Single changes to a nanobody modelled against a DUF4936 family protein

The target is a DUF4936 family protein from Pseudomonadota.

Target sequence: MTDLYVYYRVARPRLTEARAAAAAVLDTMAASSGVTGTLHQRADDALTWMEVYRNIPDADPFLVTLDAAVDAAGLMACLDGERHVERFILCA

Starting nanobody, numbered sequentially along the chain: QVQLVESGGGLVQAGGSLRLSCAASGSNFSRDTLGWYRQAPGKQRELVATINSDGRTRYADSVKGRFTISRDNAKNTVYLQMNSLKPEDTAVYYCRHTEARGPRITDYWGQGTQVTVSS

Co-folded model of the target and the binder:
């Protein structure tokens, strides 16, 4: 089981579009994988967002589907820079 | 302190080629996202290409098939191979180095190198 933390910076002029696009990504992933993600902003930087996906059985196919959902929602056009992914597993 | 030094810019005729280099110091280069951006006079700075730590790349539509980004982690260097250059590629090209550690994202920018493509 893997937890994914995906974070990025939003371009300020596109905040409203980014919010809608990120919501669509979360909805797509919930429908396709059953994994309900949450969207967060950094407490001291409202333009730095993080998507959290927990308890993923197999991260590699999940990430392929996530990339497709991001493309379909047009999220990358709303960002300043890239999406950054970090994988965590529960300590034994 | 991270320092970025671009090189390889210059004047070239349309259809020609240039290779830009950007050497970084003081950073864990292998885990960072690297990129090239450009700014023509009177225009906003725009993405040209990025390469992440696992080697995945992304390009602006206007440069796909003509430009190639690559990285050499041993030399802390990112490259931009620019082929089939057009006058509209004329701009100052900037290296961008993004350190992303948890939800902390820190950008470093080079001072830029001029690329001029004559018709």
């Amino acid at each position: 089981m893997t937890d994914l933390y995906v974070y990025y910076r939003v371009a300020r002029p596109r905040l409203t579009e980014a919010r809608a696009a990120a919501a669509a990504v979360l909805d797509t992933m919930a429908a396709s994988s059953g994994v309900t993600g949450t969207l967060h902003q950094r407490a001291d930087d409202a333009l730095t967002w993080m998507e959290v996906y927990r308890n993923i059985p197999d991260a590699d196919p999940f990430l392929v589907t996530l990339d497709a959902a991001v493309d379909a929602a047009g999220l990358m056009a709303c960002l300043d820079g890239e999406r950054h992914v970090e994988r965590f597993i529960l300590c034994a | 302190q991270v320092q970025l030094v671009e090189s390889g810019g210059g004047l070239v005729q349309a259809g020609g080629s240039l290779r830009l280099s950007c050497a970084a110091s003081g950073s864990n280069f292998s885990r960072d996202t690297l990129g090239w951006y450009r700014q023509a006079p009177g225009k906003q700075r725009e993405l040209v290409a990025t390469i992440n730590s696992d080697g995945r790349t992304r390009y602006a539509d206007s440069v796909k098939g003509r430009f190639t980004i690559s990285r050499d982690n041993a030399k802390n260097t990112v490259y931009l191979q620019m082929n089939s250059l057009k006058p509209e590629d004329t701009a100052v090209y900037y290296c961008r180095h993004t350190e992303a550690r948890g939800p902390r994202i820190t950008d470093y920018w080079g001072q830029g190198t001029q690329v001029t493509v004559s018709s």

All structures and statements about binding here come from computation, not experiment.

The first mutant changes A to G at position 100, in CDR3, and is predicted to impair binding severely. In the parent, A100 rests against target Y7 and H84 and hydrogen-bonds to Y7 through its backbone. The mutant cannot be placed reliably, so the importance of the lost methyl group, for packing or for restraining the loop, is only an inference.

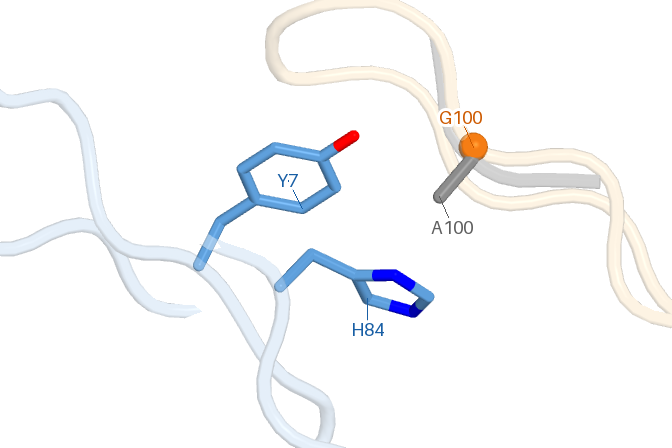
A to G at position 100 beside target Y7 and H84, with the old side chain gray, the new one orange and target residues blue. The close-ups each come from a single predicted structure, whose polar contacts are dashed; the text counts only contacts that most of the models share.

Changing R to H at position 104, also in CDR3, leaves predicted binding about the same. The arginine lies near the like charge of target R42, whereas histidine touches and hydrogen-bonds to that residue, and binder P103 gains contact with it too. These seemingly favorable contacts bring no clear benefit, and the parent is retained.

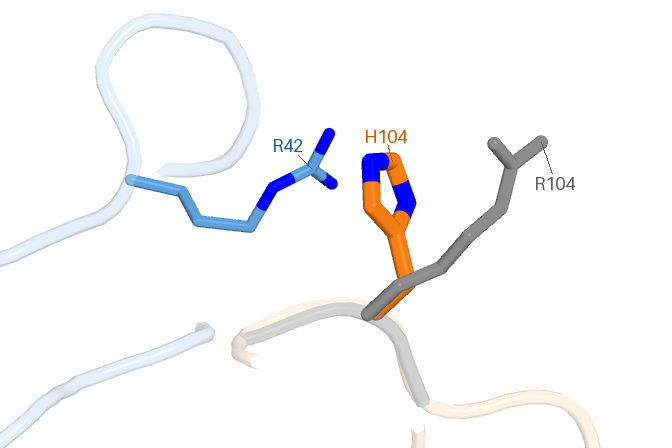
R to H at position 104, with target R42.

With R to K at position 96, in CDR3, the nanobody is less likely to bind, by the model. R96 forms a salt bridge with target D80 while lying close to target R9. Lysine keeps the charge but yields no dependable pose, hinting that arginine's reach or geometry matters.

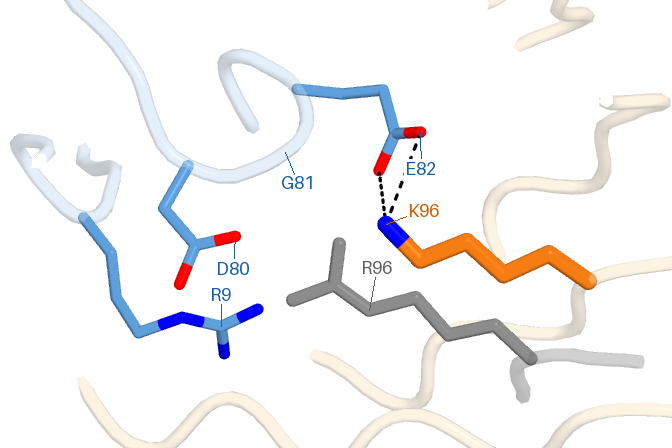
R to K at position 96, with target R9, D80, G81 and E82.

A change of I to F at position 105, in CDR3, is predicted to improve binding. Isoleucine lies against target Y7, Y8, R9 and H84, with a backbone hydrogen bond to R9. Phenylalanine contacts Y8, R9, T48 and H84 in a shifted pose. Binder N52 now meets target E82, while binder T50 loses its hold on E82 and binder R56 its salt bridge with target D67. A broad ring may suit this largely strand-built surface well enough to outweigh those losses. This mutant becomes the parent.

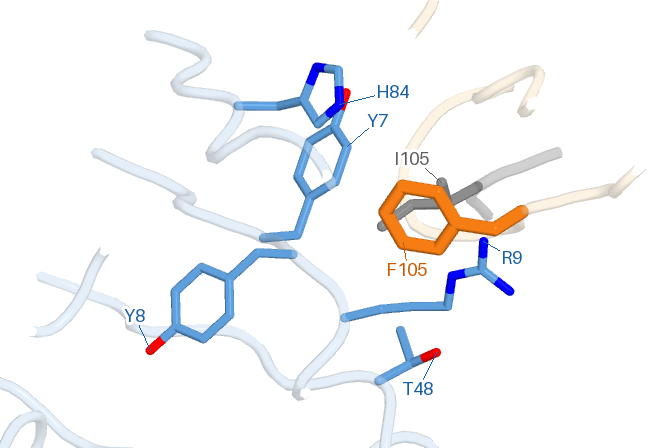
I to F at position 105, with target Y7, Y8, R9, T48 and H84.

The mutant with P to G at position 103, in CDR3, is more likely to bind, by the model. Glycine gives up proline's packing against target Y7 and M50 but keeps the backbone hydrogen bond to target R42. The binder's T50 regains its contacts with E82 and its R56 the bridge to D67, while N52 leaves E82 and F105 leaves T48. Removing the rigid ring may let the loop settle more comfortably. The new parent carries both F105 and G103.

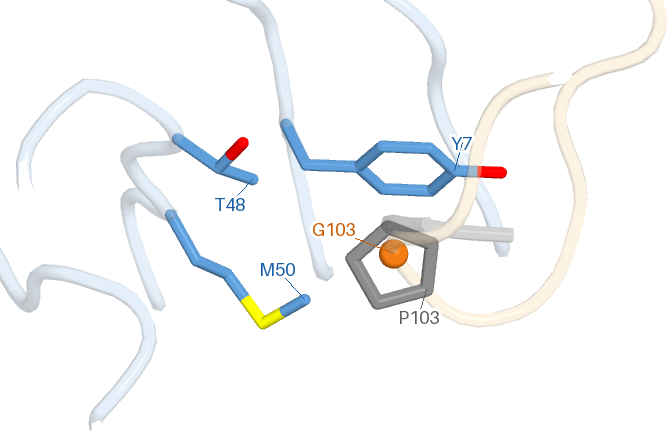
P to G at position 103, with target Y7, T48 and M50.

In CDR2, R to Y at position 58 is predicted to impair binding. The arginine leans on M76, in a target helix, but tyrosine only grazes it. A flexible chain may fit against methionine here more easily than a stiff ring. The parent stays.

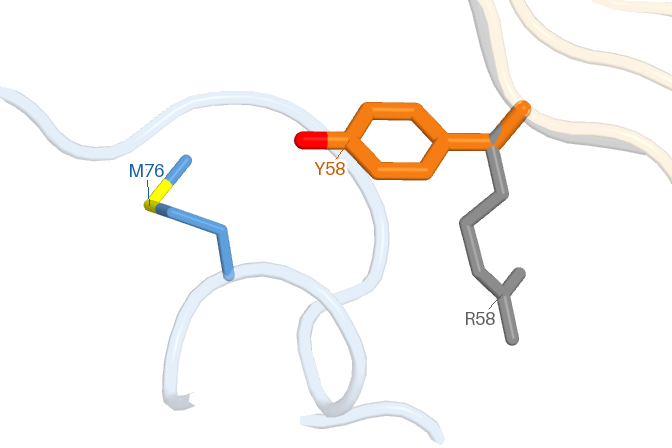
R to Y at position 58, with target M76 and the old binder laid onto the new pose.

Changing G to W at position 103 makes the nanobody far less likely to bind, by the model. Tryptophan contacts target Y5, Y7, M50 and E86, but the backbone bond to R42 disappears, as do those from binder A100, R101 and G102 to Y7. The bulky ring seems to gain its packing by displacing the loop backbone, and it is not kept.

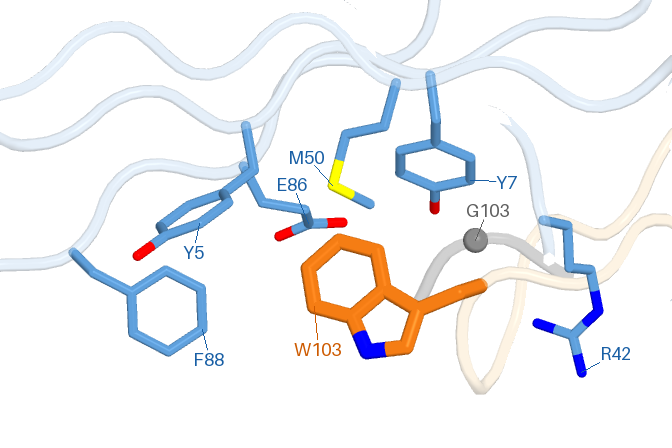
G to W at position 103, with target Y5, Y7, R42, M50, E86 and F88.

For R to G at position 96, the prediction is greatly impaired binding. Glycine makes no lasting contact with the target, removing both the salt bridge with D80 and the close approach to the positive R9. The attraction apparently matters more than any repulsion, so R96 remains.

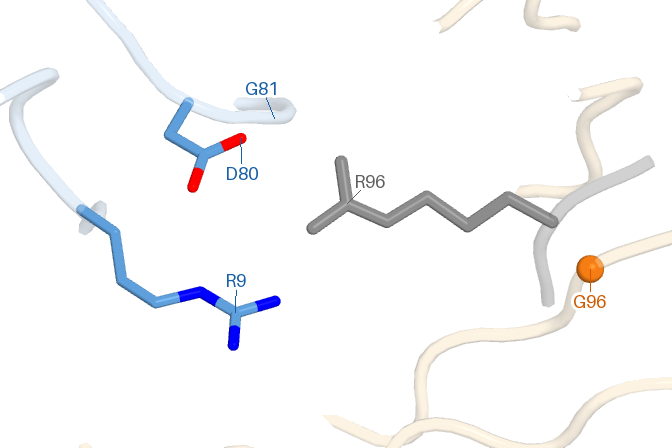
R to G at position 96, with target R9, D80 and G81.

The mutant carrying D to L at position 107, in CDR3, is much less likely to bind, by the model. The parent's aspartate forms a salt bridge with target R9, which leucine cannot do. Losing that charge pair is a plausible cause, although the mutant's pose is too uncertain to confirm it. D107 stays.

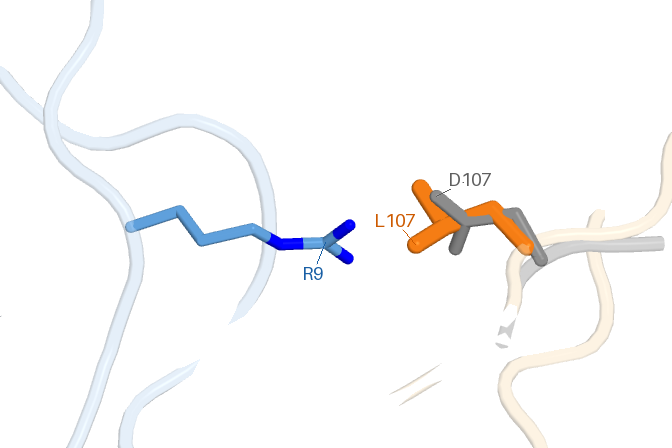
D to L at position 107, with target R9 and the mutant laid onto the parent's pose.

Made again, now in the parent with F105 and G103, R to K at position 96 is predicted to impair binding. Lysine remains near target R9 but pairs with E82 instead of D80. Binder T50 loses its hydrogen bond to E82, while binder T33, Y37 and D54 gain polar contacts with target H84, E82 and R87, respectively. These additions evidently do not replace the original arrangement, and arginine is retained.

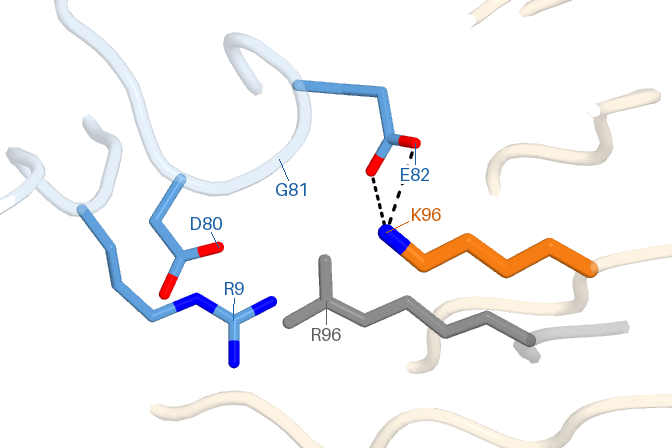
R to K at position 96, with target R9, D80, G81 and E82.

Changing R to W at position 58 is predicted to impair binding sharply. Tryptophan holds no steady contact with target M76 or any other target residue. The binder also loses the T50 contacts with E82 and the R56 bridge to D67, though its T33 and N52 gain interactions with E82 and its F105 with T48. As with tyrosine, a ring seems poorly suited here, and the parent stands.

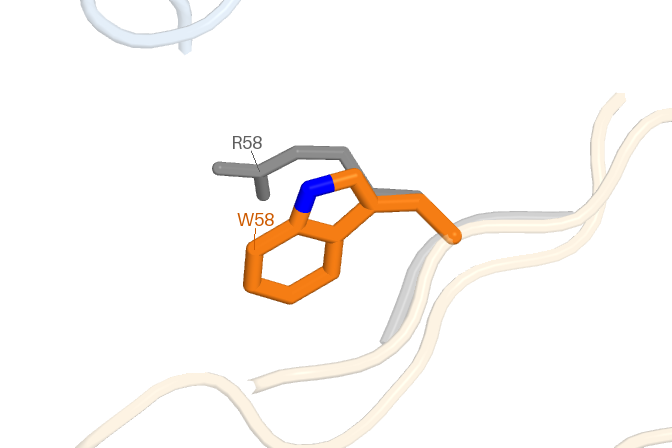
R to W at position 58, with the old binder laid onto the new pose and no target residue close enough to draw.

With G to L at position 102, in CDR3, the nanobody is far less likely to bind, by the model. Leucine preserves the backbone hydrogen bonds to target Y7 and E86 and adds packing against E86 and F88, so the contacts do not explain the result. The loop may need a backbone shape that glycine adopts more readily. G102 is kept.

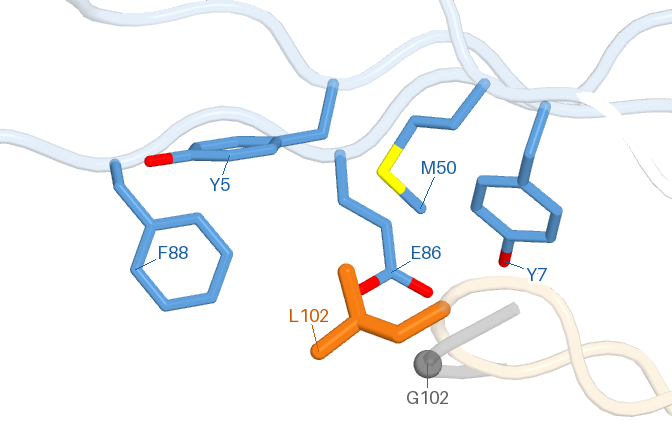
G to L at position 102, with target Y5, Y7, M50, E86 and F88.

A change of F to Y at position 105 has little predicted effect on binding. In this parent, phenylalanine sits against target Y7, Y8, R9 and H84. Tyrosine exchanges H84 for T48 and adds a hydrogen bond to the backbone of E82. Around E82, hydrogen bonds from binder T33 and S53 and packing from N52 replace the packing of T33 and the contacts of T50. Either ring appears acceptable, and the parent is unchanged.

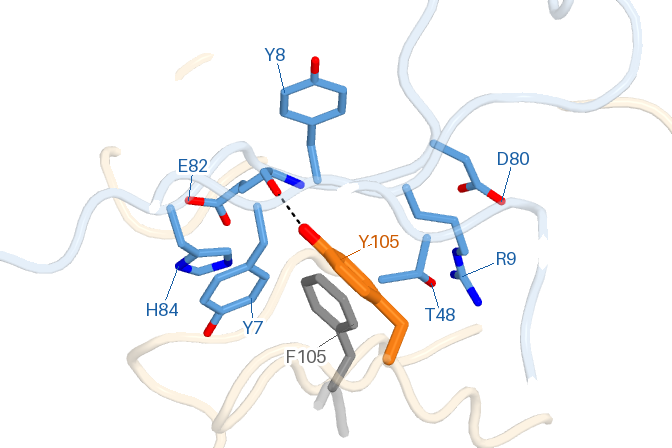
F to Y at position 105, with target Y7, Y8, R9, T48, D80, E82 and H84.

The mutant with F to Q at position 105 is predicted to impair binding greatly. Glutamine touches target R9 and hydrogen-bonds to H84 but abandons Y7 and Y8. Binder D107 loses its bridge to R9, while binder R96 moves away from R9 and packs against D80. A polar amide seems a poor substitute for the nonpolar surface that isoleucine and both rings offer, so F105 stays.

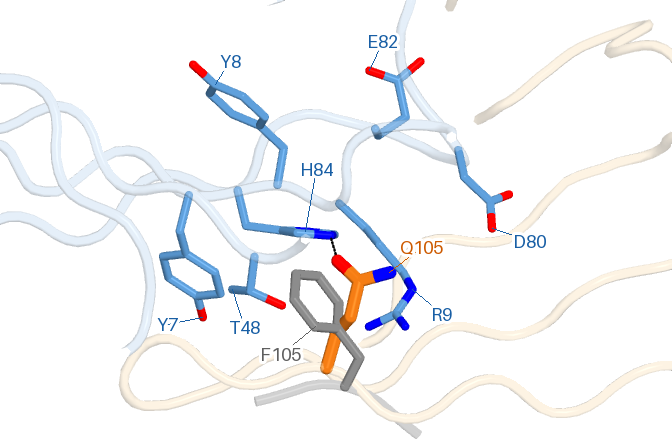
F to Q at position 105, with target Y7, Y8, R9, T48, D80, E82 and H84.

Changing R to T at position 96 leaves the nanobody less likely to bind, by the model. Short and uncharged, threonine cannot reproduce the salt bridge with target D80 and finds no stable contact of its own. The change is discarded.

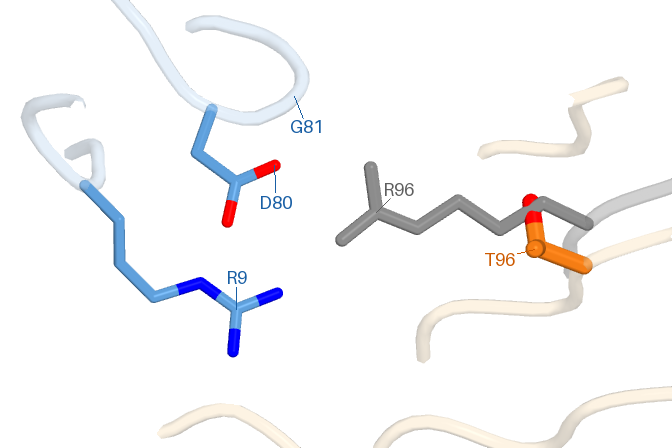
R to T at position 96, with target R9, D80 and G81.

For A to L at position 100, the model predicts severely impaired binding. Leucine still touches target Y7 and H84, but the backbone bonds from binder positions 100, 101 and 102 to Y7 vanish, along with that from G102 to E86. Binder D107 also approaches the like charge of target D80. Taken with the glycine mutant, this suggests a site sized for a methyl group, and alanine remains.

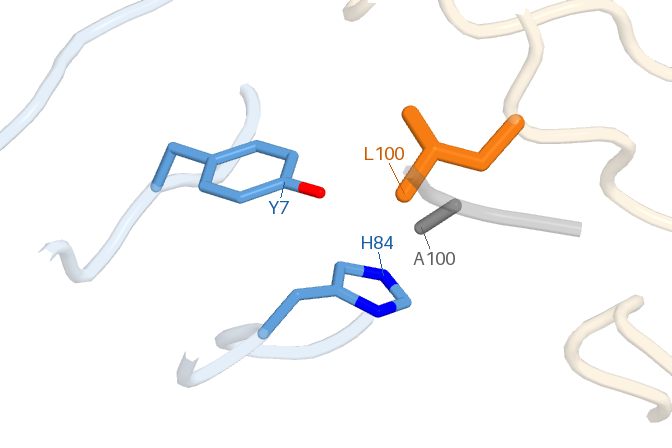
A to L at position 100, with target Y7 and H84.

With G to R at position 103, binding is predicted to be impaired. Arginine keeps the backbone bond to target R42, packs against Y7 and M50, and forms a salt bridge with E86. However, the pose shifts: binder T50 leaves E82, T33 trades packing for a hydrogen bond there, N52 moves onto E82 and F105 reaches target T48. Proline, tryptophan and arginine all contact Y7 and M50, yet glycine fares best, suggesting that filling this space disturbs the wider fit. G103 stays.

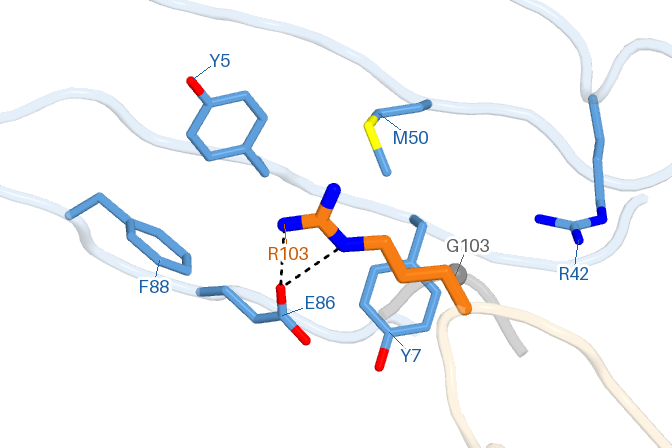
G to R at position 103, with target Y5, Y7, R42, M50, E86 and F88.

The mutant with R to F at position 96 is much less likely to bind, by the model. Phenylalanine loses the bridge to target D80 and makes no persistent contact. Packing of binder T50 on E82 and R58 on M76 also goes, as does the R56 bridge to D67. Bulk without charge apparently cannot serve here, and the parent is retained.

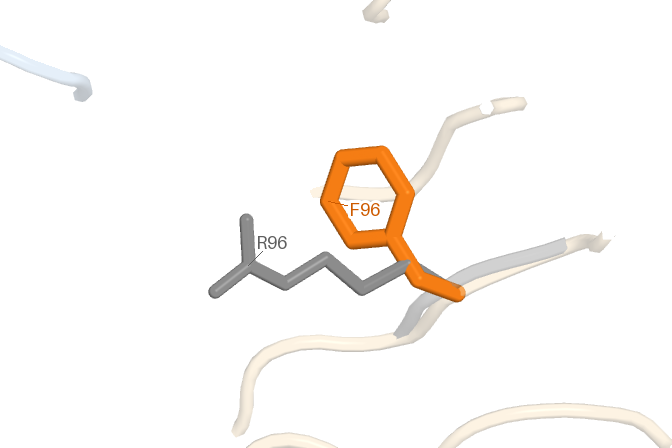
R to F at position 96, with the old binder laid onto the new pose and no target residue close enough to draw.

The best design overall combines I to F at position 105 with P to G at position 103. It is far more likely to bind than the starting nanobody, by the model, although its predicted interface is only moderately confident.

Final sequence: QVQLVESGGGLVQAGGSLRLSCAASGSNFSRDTLGWYRQAPGKQRELVATINSDGRTRYADSVKGRFTISRDNAKNTVYLQMNSLKPEDTAVYYCRHTEARGGRFTDYWGQGTQVTVSS

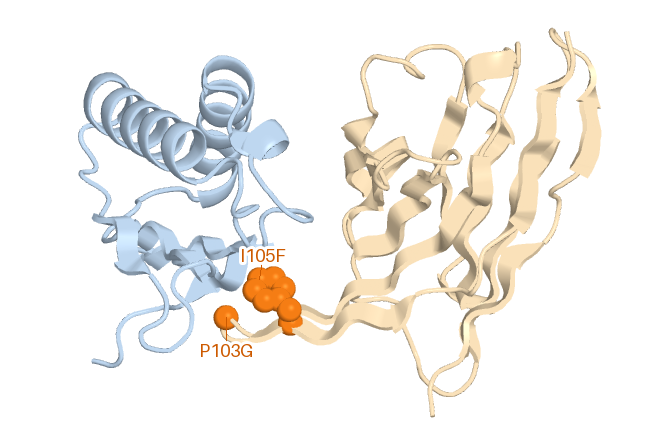
The whole final complex, with the target pale blue, the binder pale orange and side chains differing from the start as orange spheres.

Against this target, the predictions favor a CDR3 whose backbone hydrogen-bonds to target Y7, E86 and R42, with alanine at binder position 100 and glycines at 102 and 103. Larger side chains at these positions fare worse even when they add contacts, as does glycine at 100. Position 105 favors phenylalanine or tyrosine against target Y7, Y8 and R9, while 104 accepts arginine or histidine.

The predictions also favor two charge pairs, binder R96 with target D80 and binder D107 with target R9, and even lysine falls short at 96. In CDR2, arginine at 58 suits target M76 better than the aromatic rings tried. Binder T33 and T50 on E82 and R56 on D67 complete the modelled interface, though none is changed directly. The changes to avoid are those that crowd the CDR3 loop, break its salt bridges or replace the ring at 105 with a polar amide.